# Fitting a nanobody to an EssD-like domain

The site on this Bacillaceae target, a type VII secretion system protein with an EssD-like domain, posed a mixed chemical problem. A helical patch offered leucine and tyrosine for hydrophobic packing, while a nearby strand offered backbone hydrogen bonds amid charged side chains. A binder had to cover the greasy surface without leaving polar groups stranded away from water.

The target sequence: MEVQKKTINELKQEFSLKSVGARETGKDLVGKVESGKQAKPEHIIKGEYRLKPNIKYNSNGYDYSTDGLGRINSAKGKLQLGEGNRNTTHQIKTGGEDRKQGDHGGHLIAHIFGGSGLVDNMVPMNGKLVNQGYYRQLEISWKTAIEAGQEVIVNVTPKYKGDSLRPTEFVVKYTIDGKEIRKRLDNP

The starting binder, a 123-residue nanobody: QVQLQESGGGLVQAGDSLRLSCAASGRTSKIEAMGWFRQAPGKEREFVAASFWKTFYADSVKGRFTISRNNAKNTVYLQMNSLKPEDTAVYYCVAPVMTIEDDEDNTDIRAYWGQGTQVTVSS

Predicted starting complex, target first:
């Protein structure tokens, strides 16, 4: 009954212990080096892979907000092609124990638009159907629009049930040259 | 709006093969993908395979399972070869469906699920 949960939790605990700032391991060193920065942004709780609750912040030029549990409930801005930072530890830690098997730490604003690789721009997403599936297709459509010289402005709203850090769905509102479009995407 | 019906489950021995089918009915014209999740006793439901813009497989089944789709029949198949006791689970068909409300600017993708079919692999 509990064997796979224990195994998953043991791996998560191992990464968490080695990634918390009190430890001097290779993962800690990689975590500090992987962004090219030595200090975490003020909106990330010191020593944790969690966000401060009830705040608004900017990350890599995009505007975000969090709810009372420190969960991202808005990611918005004008998309521009770019390259964001990468951080494997943040991707693994996103959502904590609320991640499901096969989830990715999915970018709310994709790396190709300069979105942050830290937990300040990530939520657990189904890896294949959502992150590599229909969320990816939406991101590709935005990239195509930008490459055609169109203005794309987005507002992504993850939705949650109870106190889970894992969204159940995403409400994605965006404009292409001012034309408003709304999509709601399940996160199975 | 969409109903999914799995079939083809059963009791088999390790090393055997089994083919699951899932037929979609109802408002099927906007099915984005069809695929499979599974849930073993006491475990959370996990992704297995999907036929989308390409085929996707969980690492644990890659090379042993093959997903295929007959769009004319709105049916997806999961050919499961070289079955292992660890493959024992209820297998659920899933279909993300785009619902377009005559307003192309408002679309949803909702995941619809079948009732599941039991696969039991004995050693």
């Amino acid at each position: 009954m509990e064997v796979q949960k224990k195994t998953i939790n043991e791996l998560k605990q191992e990464f968490s212990l080695k990634s918390v700032g009190a430890r001097e391991t290779g993962k800690d060193l990689v975590g500090k080096v992987e962004s090219g920065k030595q200090a975490k942004p003020e909106h990330i709780i010191k020593g944790e892979y969690r966000l401060k609750p009830n705040i608004k912040y900017n990350s890599n030029g995009y505007d975000y907000s969090t709810d009372g549990l420190g969960r991202i409930n808005s990611a918005k801005g004008k998309l521009q092609l770019g390259e964001g930072n990468r951080n494997t530890t943040h991707q693994i830690k996103t959502g904590g124990e609320d991640r499901k098997q096969g989830d990715h730490g999915g970018h709310l604003i994709a790396h190709i638009f300069g979105g942050s690789g830290l937990v300040d721009n990530m939520v657990p997403m189904n890896g294949k159907l959502v992150n590599q599936g229909y969320y990816r297709q939406l991101e590709i459509s935005w990239k195509t629009a930008i490459e055609a010289g169109q203005e794309v402005i987005v507002n992504v709203t993850p939705k949650y049930k109870g106190d889970s850090l894992r969204p159940t769905e995403f409400v994605v509102k965006y404009t292409i040259d001012g034309k408003e479009i709304r999509k709601r995407l399940d996160n199975p | 709006q969409v109903q999914l019906q799995e079939s083809g489950g059963g009791l088999v021995q390790a090393g055997d093969s089994l083919r699951l089918s899932c037929a979609a009915s109802g408002r099927t014209s906007k099915i984005e993908a069809m695929g499979w999740f599974r849930q073993a006793p006491g475990k959370e439901r996990e992704f297995v395979a999907a036929s989308f813009w390409k085929t996707f497989y969980a690492d644990s089944v890659k090379g042993r399972f093959t997903i295929s789709r007959n769009n004319a029949k709105n049916t997806v198949y999961l050919q499961m070869n070289s079955l292992k006791p660890e493959d024992t689970a209820v297998y659920y068909c899933v279909a993300p469906v785009m619902t377009i409300e005559d307003d192309e600017d408002n679309t949803d993708i909702r995941a619809y699920w079948g009732q599941g079919t039991q696969v039991t692999v004995s050693s």

All structures and binding outcomes here were predicted by computer, and none was measured. Numbering runs sequentially along each chain, with no antibody scheme.

In the starting model, the binder's CDR2 loop and nearby framework covered the target's helical patch around K128, L129 and Y134. Its CDR3 loop paired with the target strand from R182 to D186. Each mutant was built on the current lead, the best design so far, and compared with it.

Mutant 1 combined F52L and T107L. In CDR2, F52 lay against target L129, G133, Y134 and Q137. In CDR3, T107 paired with the backbone of target R182 and R184 and hydrogen-bonded to K183. Together the substitutions greatly weakened predicted binding. No reliable pose emerged, so the contacts offered no explanation, and neither change could be singled out.

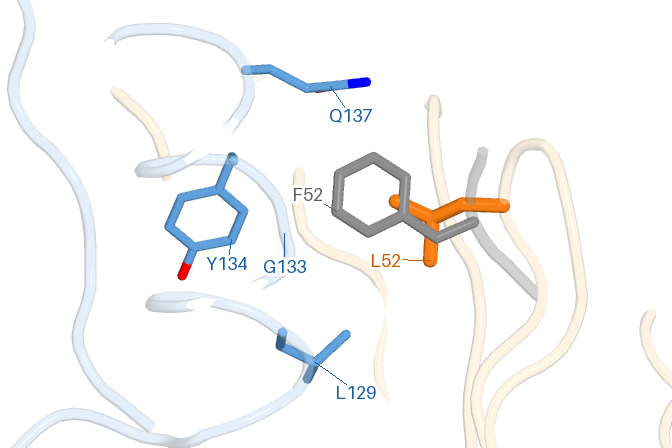
F52L overlaid on the earlier pose near target L129, G133, Y134 and Q137, with the old side chain gray, the new one orange and target residues blue. Throughout, dashed lines are the polar contacts of just the one model drawn; the text goes by what most predictions agree on, which may be fewer bonds.

Mutant 2 made P96M in CDR3, where proline touched target L129 and Y134. This variant was expected to bind far more tightly, and it became the current lead. Methionine kept both contacts and reached target P188, while binder E32 gained contact with Y134. A longer, flexible nonpolar chain probably filled the space better, outweighing a hydrogen bond and some packing lost elsewhere.

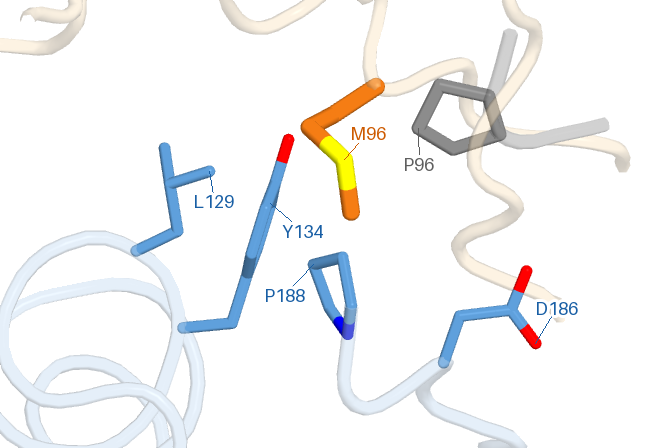
P96M with target L129, Y134, D186 and P188.

Mutant 3 paired F52Y and K54N in CDR2. F52 rested on target G133 and Y134, while K54 had no steady contact. With both substitutions, predicted affinity fell. Tyrosine kept the packing and added a hydrogen bond to target Q137, and N54 remained unengaged, so the contacts did not explain the loss.

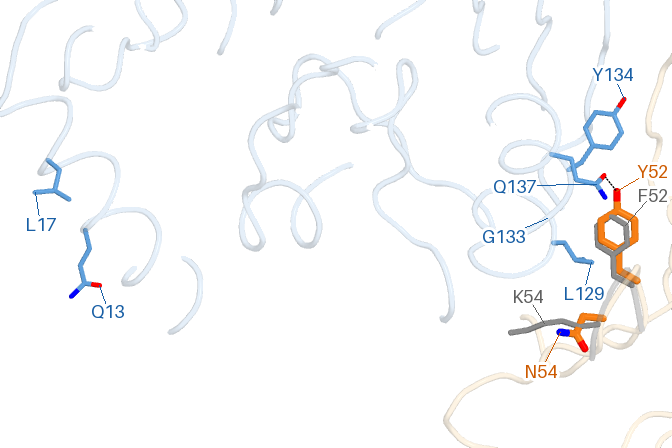
F52Y and K54N with target residues including L129, G133, Y134 and Q137.

Mutant 4 introduced F56Q, replacing a CDR2 ring that lay against target K128. The substitution strongly disfavored binding in the model. Glutamine still touched K128, but binder F47 and A50 lost contact with target L129, and binder F37 with target P188. A polar amide was probably a poor replacement for a ring against lysine's hydrocarbon stem.

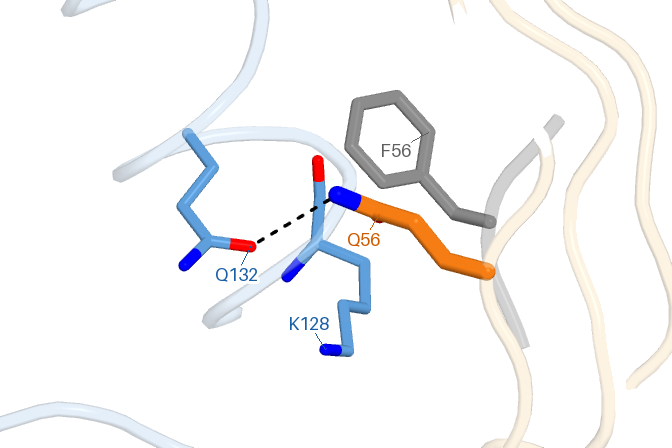
F56Q with target K128 and Q132.

Mutant 5 made D108S in CDR3, where aspartate leaned on target R184. Its predicted binding outperformed the current lead, and the substitution was carried forward. Serine only grazed R184, and binder R110 lost its salt bridge to target E169, so the contacts gave no clear reason. Removing a negative charge near the target's E169 and D186 may have helped.

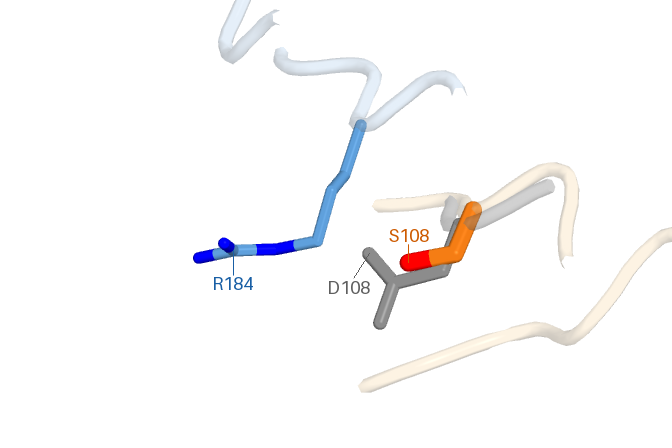
D108S with target R184.

Mutant 6 carried D105Y in CDR3. The aspartate formed a salt bridge with target K179 and a backbone hydrogen bond with target R182. The substitution left predicted binding about unchanged and was not kept. Tyrosine lay against K179 and preserved the backbone bond, suggesting that the salt bridge was replaceable.

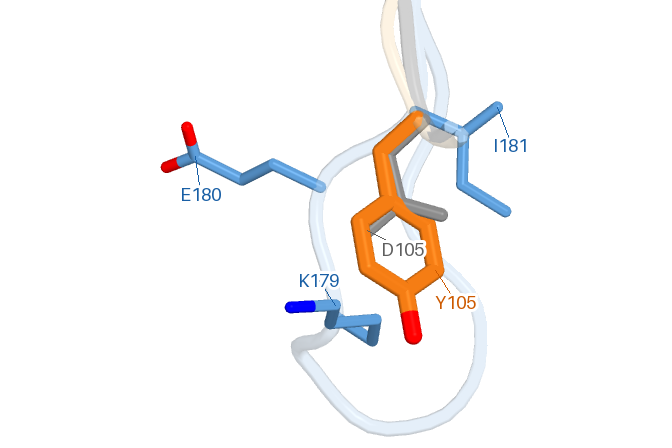
D105Y with target K179, E180 and I181.

Mutant 7, D105G, removed the same side chain that paired with target K179. It was expected to bind about as tightly as the current lead, which stayed in place. Glycine only brushed target I181 and R182, but binder E101 and N106 gained a salt bridge and a hydrogen bond, respectively, to R182. These may have compensated.

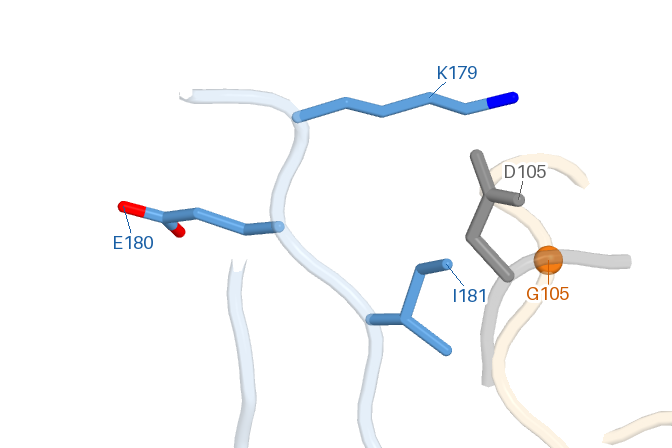
D105G with target K179, E180 and I181.

Mutant 8, F56Y, added a hydroxyl to the ring resting on target K128. With tyrosine there, computed affinity dropped. The ring still met K128, leaving no obvious cause, although the position may simply have suited a wholly nonpolar side chain, as the glutamine result also suggested.

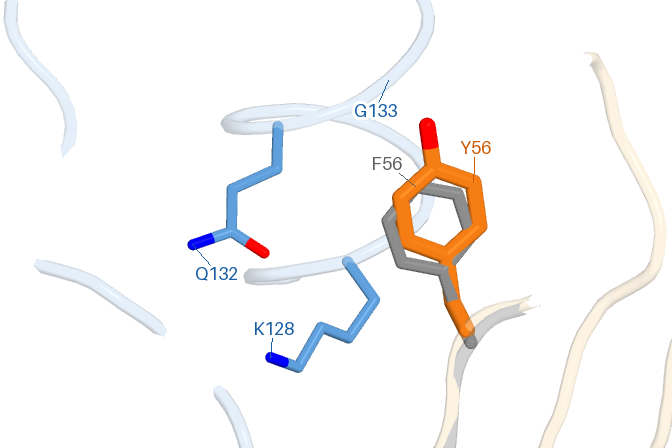
F56Y with target K128, Q132 and G133.

Mutant 9 introduced S108R, where serine had scarcely reached target R184. The substitution had a neutral influence on predicted binding, and serine stayed. Arginine formed a salt bridge with target D186 but also lay against the positively charged R184, while binder E101 gained salt bridges to target R182 and R184. Repulsion and the cost of taking charges out of water may have offset these attractions.

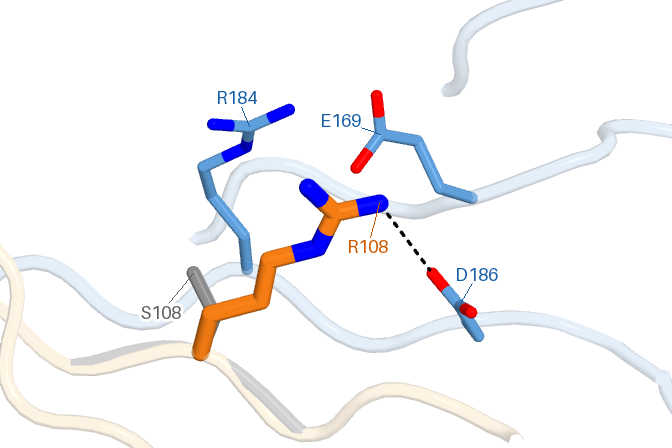
S108R with target E169, R184 and D186.

Mutant 10 made T107Q, where threonine hydrogen-bonded to target K183 and paired with the backbone of R182 and R184. Its modelled binding underperformed the current lead. Glutamine preserved the backbone pairing but rested on K183 without the hydrogen bond. That loss could account for the result, as could giving up threonine's branched shape, which favors strands.

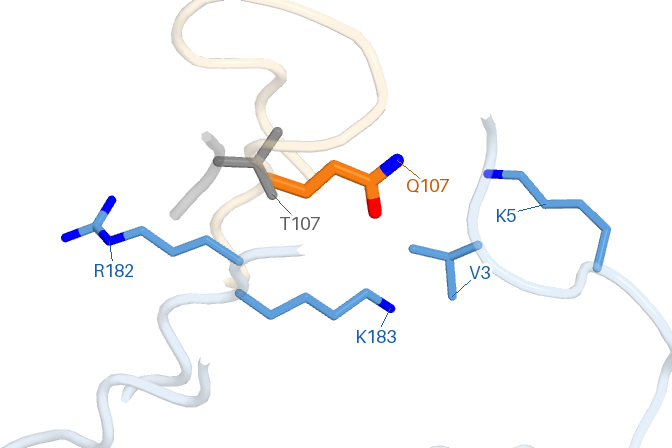
T107Q with target V3, K5, R182 and K183.

Mutant 11 combined F56N and M96L. F56 touched target K128, and M96 now touched target Y134 and P188. The pair weakened predicted binding. Asparagine stayed against K128, while leucine met target L129 and Y134 but not P188, and binder E32 lost contact with Y134. The missing ring, the shorter reach or both could have been responsible.

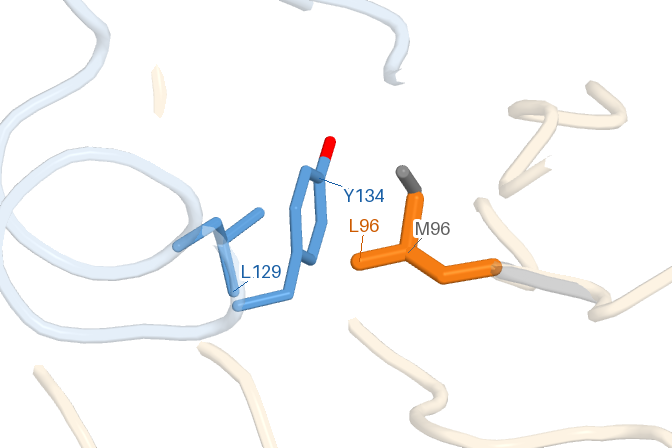
M96L with target L129 and Y134, the old binder overlaid on the new pose.

Mutant 12 placed A33W in CDR1, where alanine lightly touched target L129 and Y134. This variant was expected to bind far more weakly than the current lead. Tryptophan pressed against both residues, but binder F37 lost contact with target P188. The bulky ring probably disturbed the fit of the surrounding surfaces.

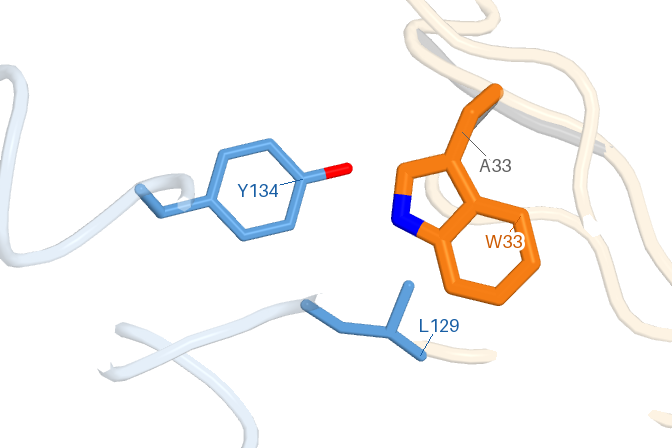
A33W with target L129 and Y134, the old binder overlaid on the new pose.

Mutant 13 joined F52V with E104P. F52 lay on target G133 and Y134, while E104 in CDR3 had no stable target contact. With these substitutions predicted affinity rose, and both entered the current lead. Valine only skimmed the helical patch, and proline made no steady contact. However, binder W53 regained a hydrogen bond to the backbone of target Q132, and binder E44 reached target K100 and Q101, though some packing was lost elsewhere. Valine may have let the binder settle differently, or proline may have stiffened CDR3, but their effects were not separated.

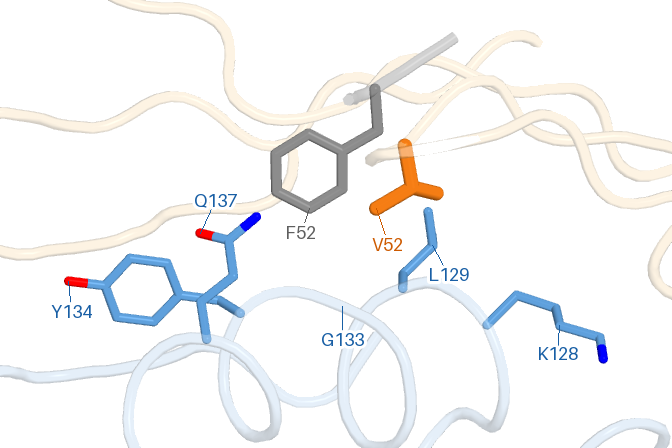
F52V with target K128, L129, G133, Y134 and Q137.

Mutant 14 combined E32Y in CDR1 with A111N in CDR3. E32 touched target Y134, while A111 touched target P188 and hydrogen-bonded through its backbone to D186. The pair strongly disfavored modelled binding. Those contacts survived, and asparagine added packing against D186, but the recent gains at binder W53 and E44 disappeared. Either larger side chain could have nudged the binder out of position.

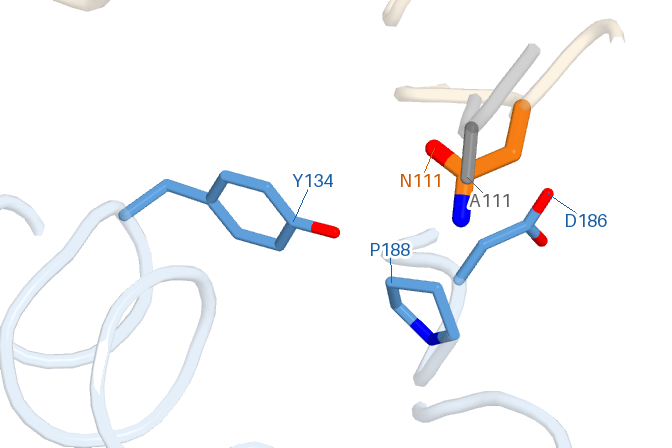
A111N with target Y134, D186 and P188.

Mutant 15, A111F, changed only that alanine beside target D186 and P188. Its predicted binding fell far short of the current lead. Phenylalanine contacted target L129, D186 and P188, but binder W53 lost its hydrogen bond, and binder E32 and E44 lost packing. As in the previous mutant, the result was consistent with little spare room at position 111.

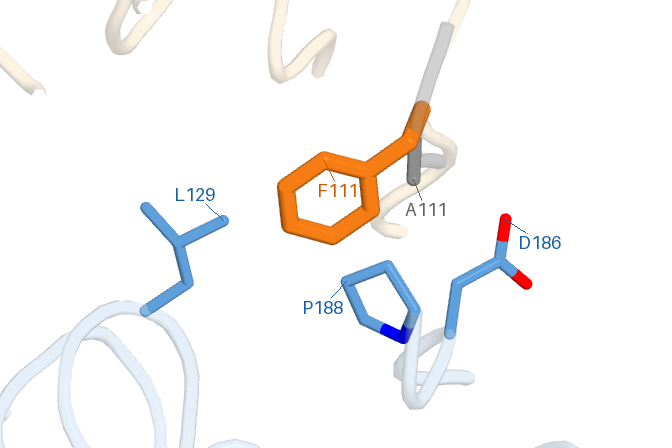
A111F with target L129, D186 and P188.

Mutant 16 made R110A in CDR3. In the current lead, this arginine formed salt bridges with target E169 and D186, despite lying near the target's positive R184. The substitution sharply weakened predicted binding. Alanine hardly reached R184 or D186, and both bridges vanished. Unlike the salt bridge at binder position 105, these appeared to be important.

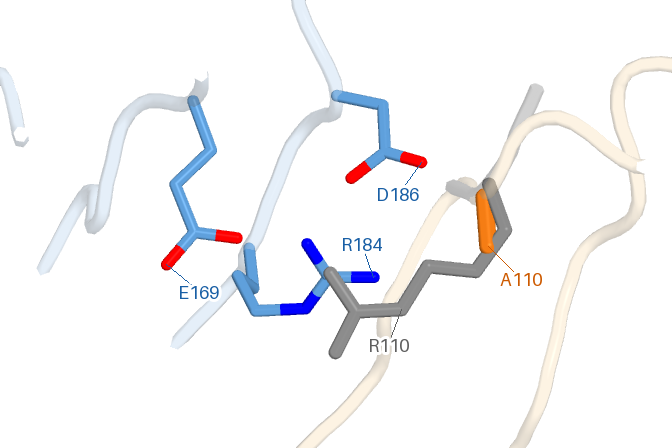
R110A with target E169, R184 and D186.

Mutant 17 paired D105Y with I109M in CDR3. D105 contacted target K179, I181 and R182. I109 lay against target Y134 and L185 and paired with the backbone of R184 and D186. With both changes, computed affinity fell steeply. Tyrosine traded the K179 salt bridge for a hydrogen bond and packing, and methionine kept isoleucine's partners, but binder E32 and E44 lost their contacts. Because D105Y alone had been neutral in an earlier lead, I109M was the likelier cause, perhaps through loss of isoleucine's compact, branched shape.

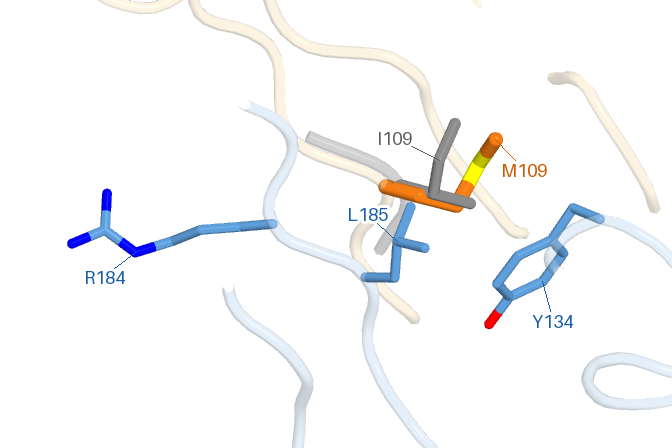
I109M with target Y134, R184 and L185.

Mutant 18 introduced D105S at the aspartate touching target K179, I181 and R182. Predicted affinity held about steady, and the current lead was retained. Serine kept only the backbone bond to R182, again suggesting that this side chain mattered little.

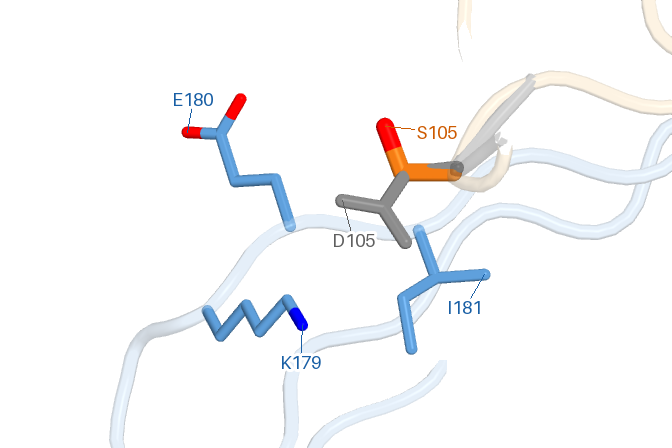
D105S with target K179, E180 and I181.

The best design overall was mutant 13, carrying F52V, P96M, E104P and D108S. It had a confidently modelled interface and was predicted to bind far better than the starting nanobody.

Its sequence: QVQLQESGGGLVQAGDSLRLSCAASGRTSKIEAMGWFRQAPGKEREFVAASVWKTFYADSVKGRFTISRNNAKNTVYLQMNSLKPEDTAVYYCVAMVMTIEDDPDNTSIRAYWGQGTQVTVSS

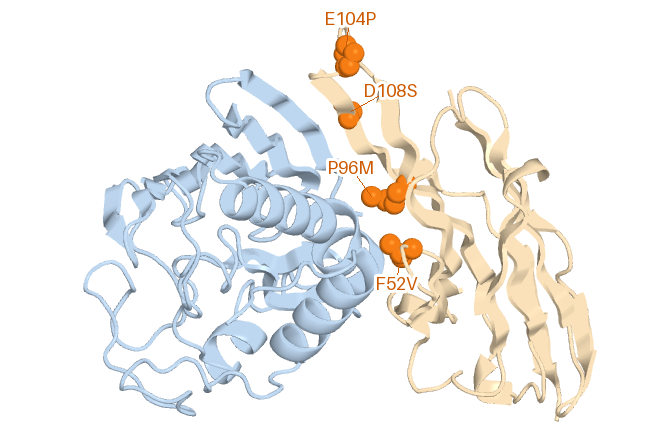
The final complex, with the target pale blue, the binder pale orange and side chains that differ from the start as orange spheres.

Along the target strand, the predictions favored a CDR3 that paired backbone to backbone, with threonine at binder position 107 and probably isoleucine at 109, where one side chain spanned target Y134 and L185. They also favored arginine at 110 to meet target E169 and D186. Binder position 108 did better with serine than aspartate and accepted arginine, while 105 tolerated very different side chains.

Over the helical patch, the predictions favored methionine at binder position 96, reaching target L129 and P188, and phenylalanine at 56 against target K128. Binder V52 and P104 were favored as a pair, accompanied by a hydrogen bond from binder W53 to target Q132. The changes to avoid were added polarity at 56, loss of the arginine at 110, and bulk in place of the alanines at 33 and 111, where extra local contact came with much weaker predicted binding.